Biochemist: The target is ZnuC from Trichococcus, the ATP-binding protein of a zinc importer.

Target sequence: MNIAYQGQSAIKNATLAFEPNKLTGIVGPNGAGKSTLLKGIMGLTPLNTGAVSLYGKPLKEMINKIAYVEQRQEIDLSFPIDVFRTVLFGTYANLGFFQRPKQKEKDLALKALEKVGMAAFKDRHISELSGGQLQRVFIARALAQEAEWLLLDEPFAGIDATSEKIIIELLKQLRDEGKSIVIVHHDLHKVQSYFDNIVLINKEVVAFGTVSEVFTANNMGRAYGEAISEMISLGGGTNVK

Starting minibinder, 75 residues: MERLIRINQRRVMKYMKENESYDKEKLPRTLYNIAMDVVEENDDGSMSDDEKQDAIIDLWLLALQQAMIYFRDNQ

Backbone model:
């Protein structure tokens, strides 16, 4: 996935390529433009100038190959929708004009629920789920779309450590199965253990590449400031918060 | 259910044609209210409360996908 973005509000100029079949983290300080970049890729916020391409084609032609998982805090839980229908909605991306889901789509939704360990909850209202359960339901919706790229906006925010471990292991398994995954990650927690590649952002792309190439005192100083740079230099860069 | 789908489709299409733009934050609620009105206005007593709720959600999801595509492609 190639991005050439010339914005003006939250992020200025971004030219980068996400490597396929990798788990890539977008990291940076608060207000750095992380979620704006992800939403701009999806066409959820206007791009002033620039383009997004996938497999050498404009993103508009390839939109069904990408699934977006928004922040849980942005989701309106007031609708009385169950888990099964939430996941089934992922299949609607591939349906024709006003076409109903058939048995094929229902089977995809059930398989996706099994994949994330939520099949027993299929008839439950999503408002009754824990944060970790709800996050797995939205991942299942993305799987039901049969998307090749998964773009997740802060999927670990407000989730307990046990649920975070389940979700990261699921995402690693999906990567190993051929998915390409991009995560906006709020903090520097376990960056080296979670991601293959990182994109470091502070109003612009500061650096991108493998975790070892990017997660350096110099780069972190440019993005977060000297205090974080000093912590990385002293601690070897493995457990920075 | 096919009758409800056709009625809902006509109302959703009317809404989309009458609105050159839409409020993205309010669109899901607007389409939900249309689906609810369709089911309530056409209730012949043959559906339980749970069946009506399922019908409302099914009409809502069908409309939501199509309206999002329509406004995205015409923006």
């Amino acid at each position: 996935m190639n991005i050439a973005y010339q914005g003006q509000s939250a992020i200025k100029n971004a030219t980068l390529a996400f490597e396929p079949n990798k788990l890539t983290g977008i990291v940076g300080p608060n207000g750095a433009g992380k979620s704006t970049l992800l939403k701009g890729i999806m066409g959820l916020t206007p791009l002033n100038t620039g383009a997004v391409s996938l497999y050498g084609k404009p993103l508009k032609e390839m939109i069904n190959k990408i699934a977006y998982v928004e922040q849980r805090q942005e989701i309106d839980l007031s609708f009385p929708i169950d888990v099964f229908r939430t996941v089934l909605f992922g299949t609607y991306a591939n349906l024709g004009f006003f076409q109903r889901p058939k048995q094929k789509e229902k089977d995809l939704a059930l398989k996706a629920l099994e994949k994330v360990g939520m099949a027993a909850f299929k008839d439950r209202h999503i408002s009754e789920l824990s944060g970790g359960q709800l996050q797995r339901v939205f991942i299942a919706r993305a799987l039901a779309q049969e998307a090749e790229w998964l773009l997740l906006d802060e999927p670990f925010a407000g989730i307990d450590a046990t649920s975070e471990k389940i979700i990261i292991e699921l995402l690693k398994q999906l990567r190993d199965e051929g998915k390409s995954i991009v995560i906006v990650h709020h903090d520097l927690h376990k960056v080296q253990s979670y991601f293959d590649n990182i994109v470091l952002i502070n109003k612009e792309v500061v650096a991108f590449g493998t975790v070892s190439e990017v997660f350096t005192a110099n780069n972190m100083g440019r993005a977060y400031g000297e205090a974080i740079s000093e912590m990385i230099s002293l601690g070897g860069g493995t457990n920075v918060k | 259910m096919e009758r409800l789908i056709r009625i809902n489709q006509r109302r959703v299409m009317k809404y989309m044609k009458e609105n050159e733009s839409y409020d993205k934050e309010k669109l899901p609620r607007t389409l939900y209210n249309i689906a609810m009105d369709v089911v309530e206005e056409n209730d012949d007593g043959s559906m339980s409360d749970d069946e009506k709720q399922d019908a409302i959600i099914d009409l809502w999801l069908l409309a939501l996908q199509q309206a999002m595509i329509y406004f995205r492609d015409n923006q």

What is the site like?

Structural biologist: It is largely hydrophobic. The target presents Phe79, Pro80 and Ile81 on one loop, Phe97, Phe98 and Arg100 on another, and Arg85, Phe89 and Tyr92 on a helix. The binder's third helix makes most of the contacts, flanked by the other two. All structures here are computed, and each shift in binding reflects how a prediction model rates the interface, with nothing measured.

Biochemist: With that design as the baseline, what do Trp60→Glu and Ala63→Trp do in helix 3?

Structural biologist: Computed binding drops sharply, and the model cannot place the binder reliably. Trp60 originally lies against the target's Phe79 and Ile81, while Ala63 just grazes its Phe98. A charge beside hydrophobic groups or a bulky ring replacing a methyl could each be responsible.

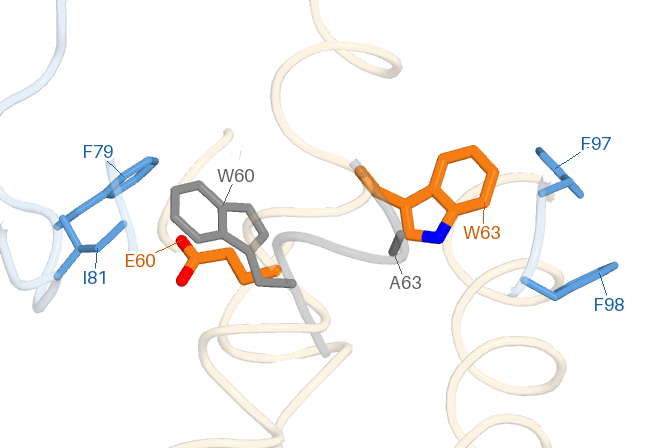
Trp60→Glu and Ala63→Trp near the target's Phe79, Ile81 and Phe98, with old side chains gray, new ones orange and target residues blue. Each close-up shows one of several predicted models, with close polar atoms joined by dashes; some don't hold up in repeat predictions, and the text doesn't count them.

Biochemist: And Leu61→Ile with Gln65→Glu, in the same helix?

Structural biologist: Computed binding goes far down, again without a trustworthy pose. Leu61 normally nestles among the target's Ile81, Arg85, Phe89 and Tyr92, and Gln65 meets those two rings. Isoleucine's earlier branching may fit poorly, or glutamate may be costly to bury.

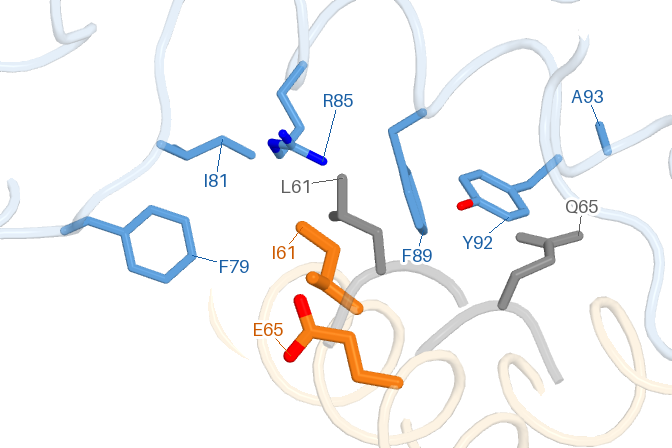
Leu61→Ile and Gln65→Glu beside the target's Ile81, Arg85, Phe89 and Tyr92.

Biochemist: What about Leu62→Gln and Arg72→Lys?

Structural biologist: Computed binding goes down. Leu62 leans on the target's Phe98, whereas glutamine touches its Arg100 instead. Either residue at 72 only brushes the target's Ile63. The lost hydrophobic contact plausibly outweighs a new hydrogen bond from the binder's Gln65 to the target's Tyr92 backbone.

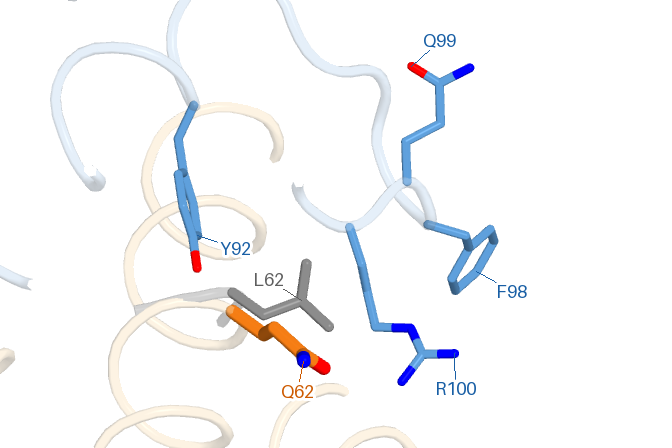
Leu62→Gln near the target's Phe98 and Arg100.

Biochemist: How does the mutant with Lys26→Tyr in helix 2 and Ile69→Lys in helix 3 fare?

Structural biologist: Computed binding goes up, and this becomes the baseline. Neither position holds a steady target contact before or after. The binder's Lys24 gains a salt bridge to the target's Glu70, but the contacts don't show how either change helps.

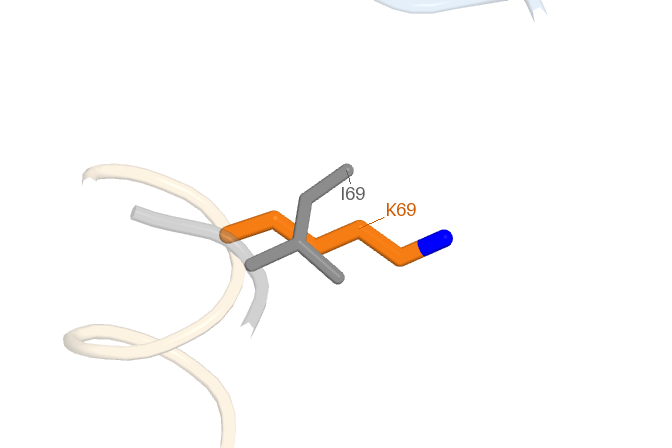
Ile69→Lys, with no target residue close enough to draw.

Biochemist: What happens with Val12→Thr in helix 1 and Tyr32→Phe in helix 2?

Structural biologist: There is a large fall in computed binding. Phenylalanine keeps tyrosine's contacts with the target's Phe79 and Pro80, but threonine loses valine's hold on its Phe98. The binder's Met13 and Leu62 also let go of that loop, suggesting that a hydroxyl at 12 unsettles the hydrophobic cluster.

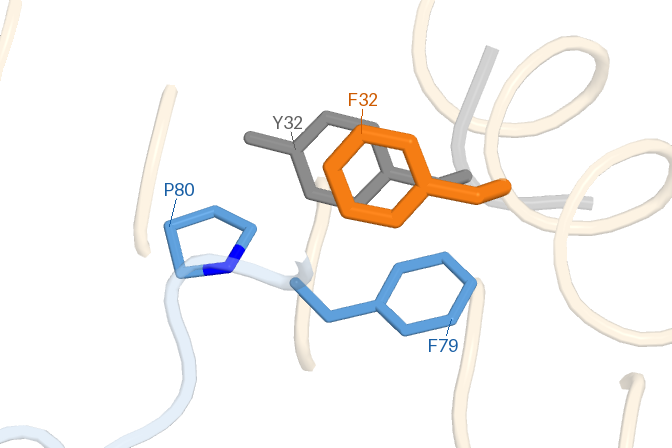
Tyr32→Phe beside the target's Phe79 and Pro80.

Biochemist: And Arg29→Ser in helix 2, with Phe71→Ile in helix 3?

Structural biologist: Computed binding goes down steeply. Serine still touches the target's Phe79 but lacks arginine's hydrogen bond to its Ser78, probably for want of reach. Position 71 has no lasting target contact either way, though it could affect the fold. The binder's Val12 and Met13 lose contacts too.

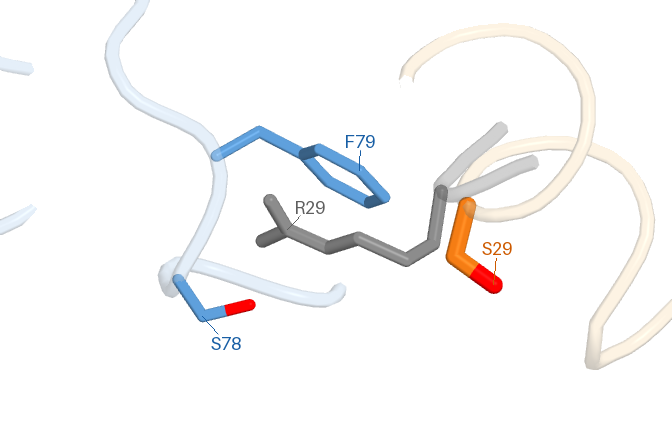
Arg29→Ser near the target's Ser78 and Phe79.

Biochemist: What comes of Gln65→Asn and Arg72→Tyr?

Structural biologist: Computed binding rises, so both join the baseline. The shorter asparagine keeps glutamine's contacts with the target's Phe89 and Tyr92 and adds a hydrogen bond to the Tyr92 backbone. Arg72 touched only the target's Ile63; tyrosine also covers its Gly43 and Lys60 and hydrogen-bonds to its Met42 backbone. The binder's Lys69 now bonds to the target's Tyr92 backbone too, while the Lys24 salt bridge disappears. Either change, or both, could explain the gain.

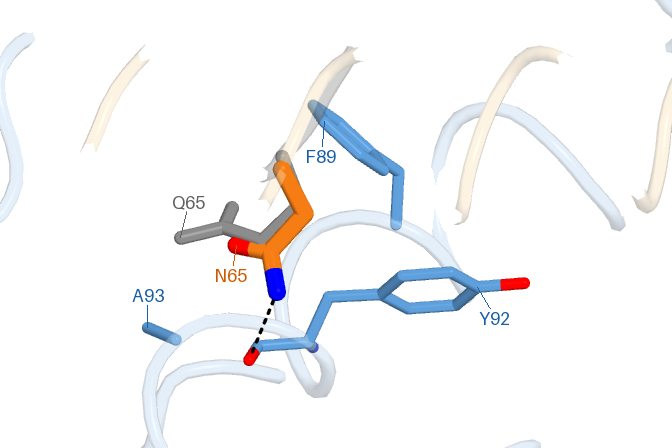
Gln65→Asn beside the target's Phe89, Tyr92 and Ala93.

Biochemist: Suppose we take Leu62→Met with Tyr72→Arg?

Structural biologist: That sends computed binding down. Leu62 now touches the target's Tyr92, Phe98 and Arg100, and flexible methionine misses Tyr92. Arginine at 72 retains only the contact with the target's Ile63. Helix 1 also loses contacts with the target's Phe97 and Phe98, so several losses may add up.

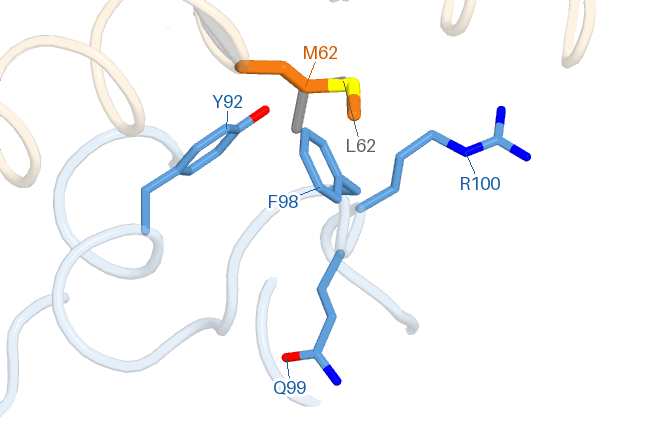
Leu62→Met near the target's Tyr92, Phe98 and Arg100.

Biochemist: What about the neighbouring changes Leu64→Tyr and Asn65→Ile?

Structural biologist: Computed binding plunges, leaving no dependable pose. Both original residues rest on the target's Phe89. Tyrosine may crowd that ring, and isoleucine's side chain cannot supply asparagine's hydrogen bond.

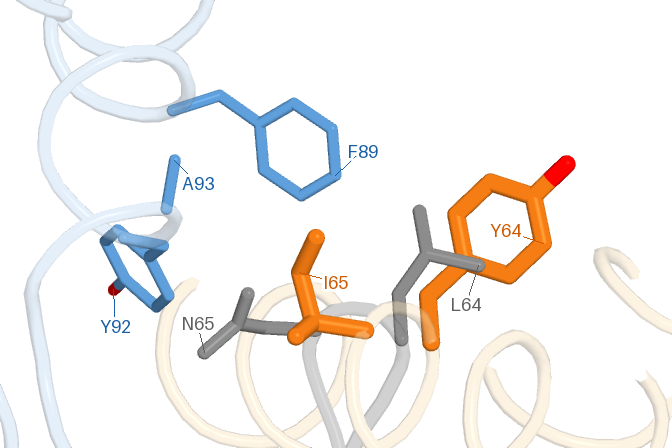
Leu64→Tyr and Asn65→Ile near the target's Phe89 and Tyr92.

Biochemist: And Glu2→Gln with Gln9→Leu, in helix 1?

Structural biologist: Computed binding declines. Neutral glutamine forfeits the salt bridge that Glu2 makes with the target's Arg100 in this baseline. Gln9 spans the target's Phe97 and Phe98, while leucine, though more hydrophobic, meets only Phe98. The binder's Val12, Met13 and Leu62 also slip off that ring.

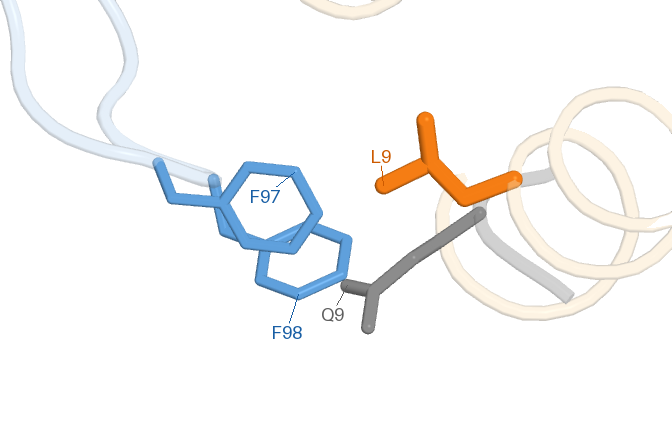
Gln9→Leu beside the target's Phe97 and Phe98.

Biochemist: How do Leu61→Phe and Leu62→Phe compare?

Structural biologist: Computed binding goes down a long way. Both rings keep the leucines' contacts, with 61 adding the target's Arg85 and 62 its Gln99. Yet the binder's Gln9 loses the target's Phe97, and Val12 its Phe98. The extra bulk may be displacing helix 1.

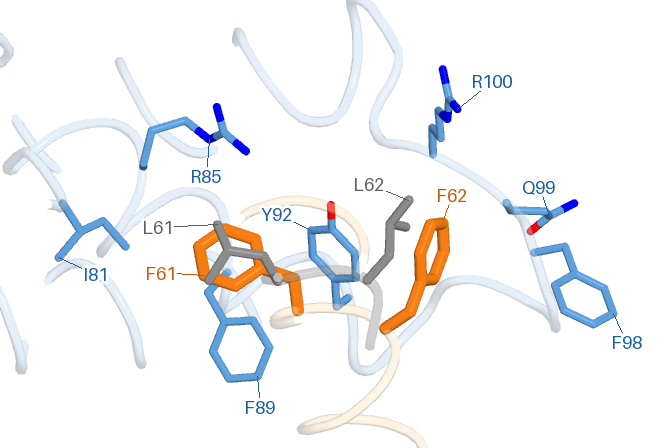
Leu61→Phe and Leu62→Phe among the target's Arg85, Phe89, Tyr92 and Phe98.

Biochemist: What if Gln9→Leu is paired with Arg29→Leu?

Structural biologist: The drop in computed binding is large. Leucine at 9 again misses the target's Phe97. At 29 it stays on the target's Phe79 but, like serine, loses the hydrogen bond to its Ser78, which suggests that polar contact matters.

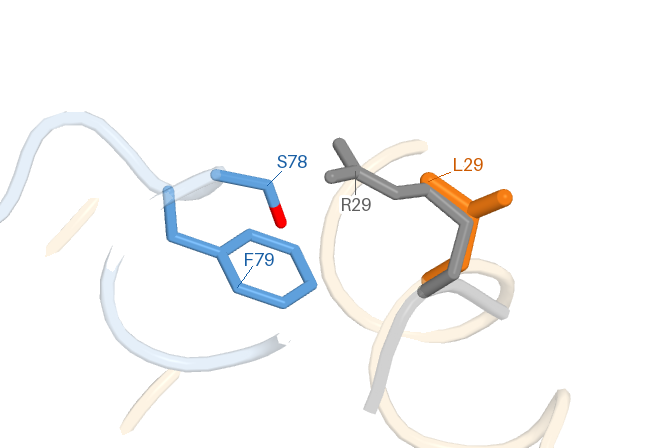
Arg29→Leu near the target's Ser78 and Phe79.

Biochemist: And Gln66→Glu with Tyr72→Arg?

Structural biologist: Computed binding holds about level, so the baseline stays. Glutamate keeps glutamine's contacts with the target's Phe97 and Phe98 and adds a hydrogen bond to the Phe98 backbone. Arginine again gives up most of tyrosine's contacts, while the binder's Glu25 gains a salt bridge to the target's own Arg72. Gains may offset losses, or tyrosine may matter less than its contacts suggest.

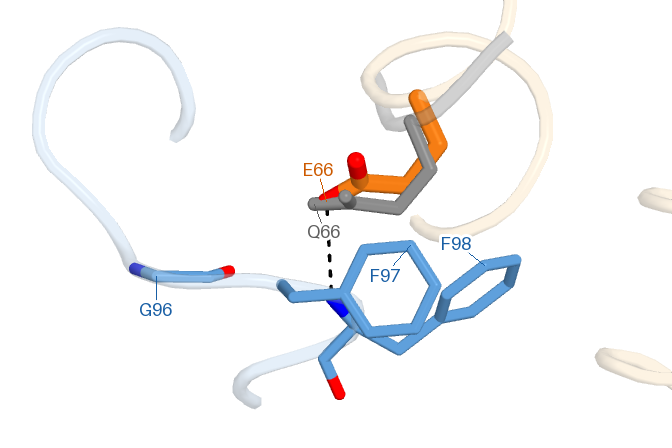
Gln66→Glu beside the target's Gly96, Phe97 and Phe98.

Biochemist: What about Met1→Leu, at the N-terminus, with Leu61→Phe?

Structural biologist: Computed binding falls heavily. Leucine settles against the target's Arg100, which methionine hardly reached, while the ring at 61 trades the target's Ile81 for its Arg85. Helix 1 sheds contacts, as it did with Phe61 before, pointing to a poor fit for that ring, though it never appears alone.

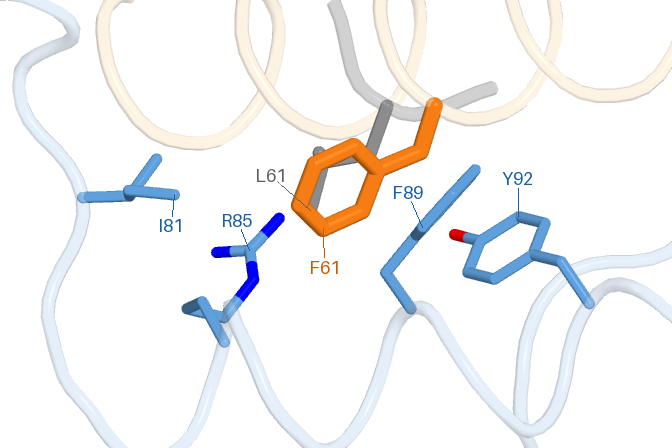
Leu61→Phe among the target's Ile81, Arg85, Phe89 and Tyr92.

Biochemist: And Tyr32→Ile with Lys69→Phe?

Structural biologist: Computed binding sinks far below the baseline, and the pose becomes uncertain. Isoleucine removes the ring lying on the target's Phe79 and Pro80. Phenylalanine cannot replace lysine's hydrogen bonds to the backbone of the target's Tyr92, Ala93 and Leu95. Either loss could be decisive.

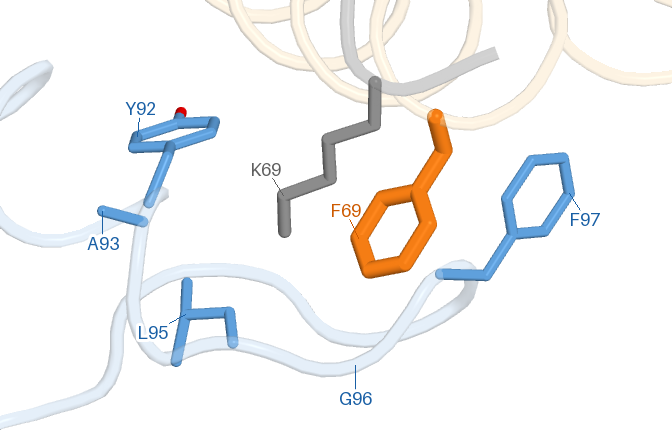
Lys69→Phe near the target's Tyr92, Ala93 and Leu95.

Biochemist: Which design comes out best overall?

Structural biologist: The one carrying Lys26→Tyr, Gln65→Asn, Ile69→Lys and Arg72→Tyr. Its computed binding is far above the start, with a confidently predicted interface.

Final sequence: MERLIRINQRRVMKYMKENESYDKEYLPRTLYNIAMDVVEENDDGSMSDDEKQDAIIDLWLLALNQAMKYFYDNQ

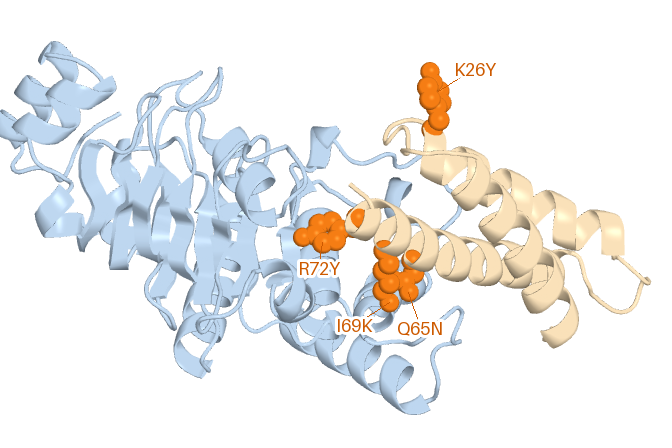
The whole final complex, target pale blue and binder pale orange, with side chains that differ from the start as orange spheres.

Biochemist: So what does this target want from a binder?

Structural biologist: Paired changes leave individual roles tentative, but the predictions favor a snug hydrophobic centre. That means aromatic binder residues at 32 and 60 against the target's Phe79, and leucines at 61, 62 and 64 against its Phe89, Tyr92 and Phe98. The binder's Gln9, Val12 and Met13 complete the grip on the target's Phe97 and Phe98.

Around that centre, they favor hydrogen-bond donors: the binder's Arg29 for the target's Ser78, and Asn65 and Lys69 for the backbone around its Tyr92. Acidic binder residues at 2, 54 and 58 pair with the target's Arg100 and Arg85. Tyrosine at 72 broadens the interface, though arginine can serve alongside Glu66. They disfavor extra bulk at 61, 62 and 64, polar replacements at 12, 60 and 62, and hydrophobic replacements for those donors.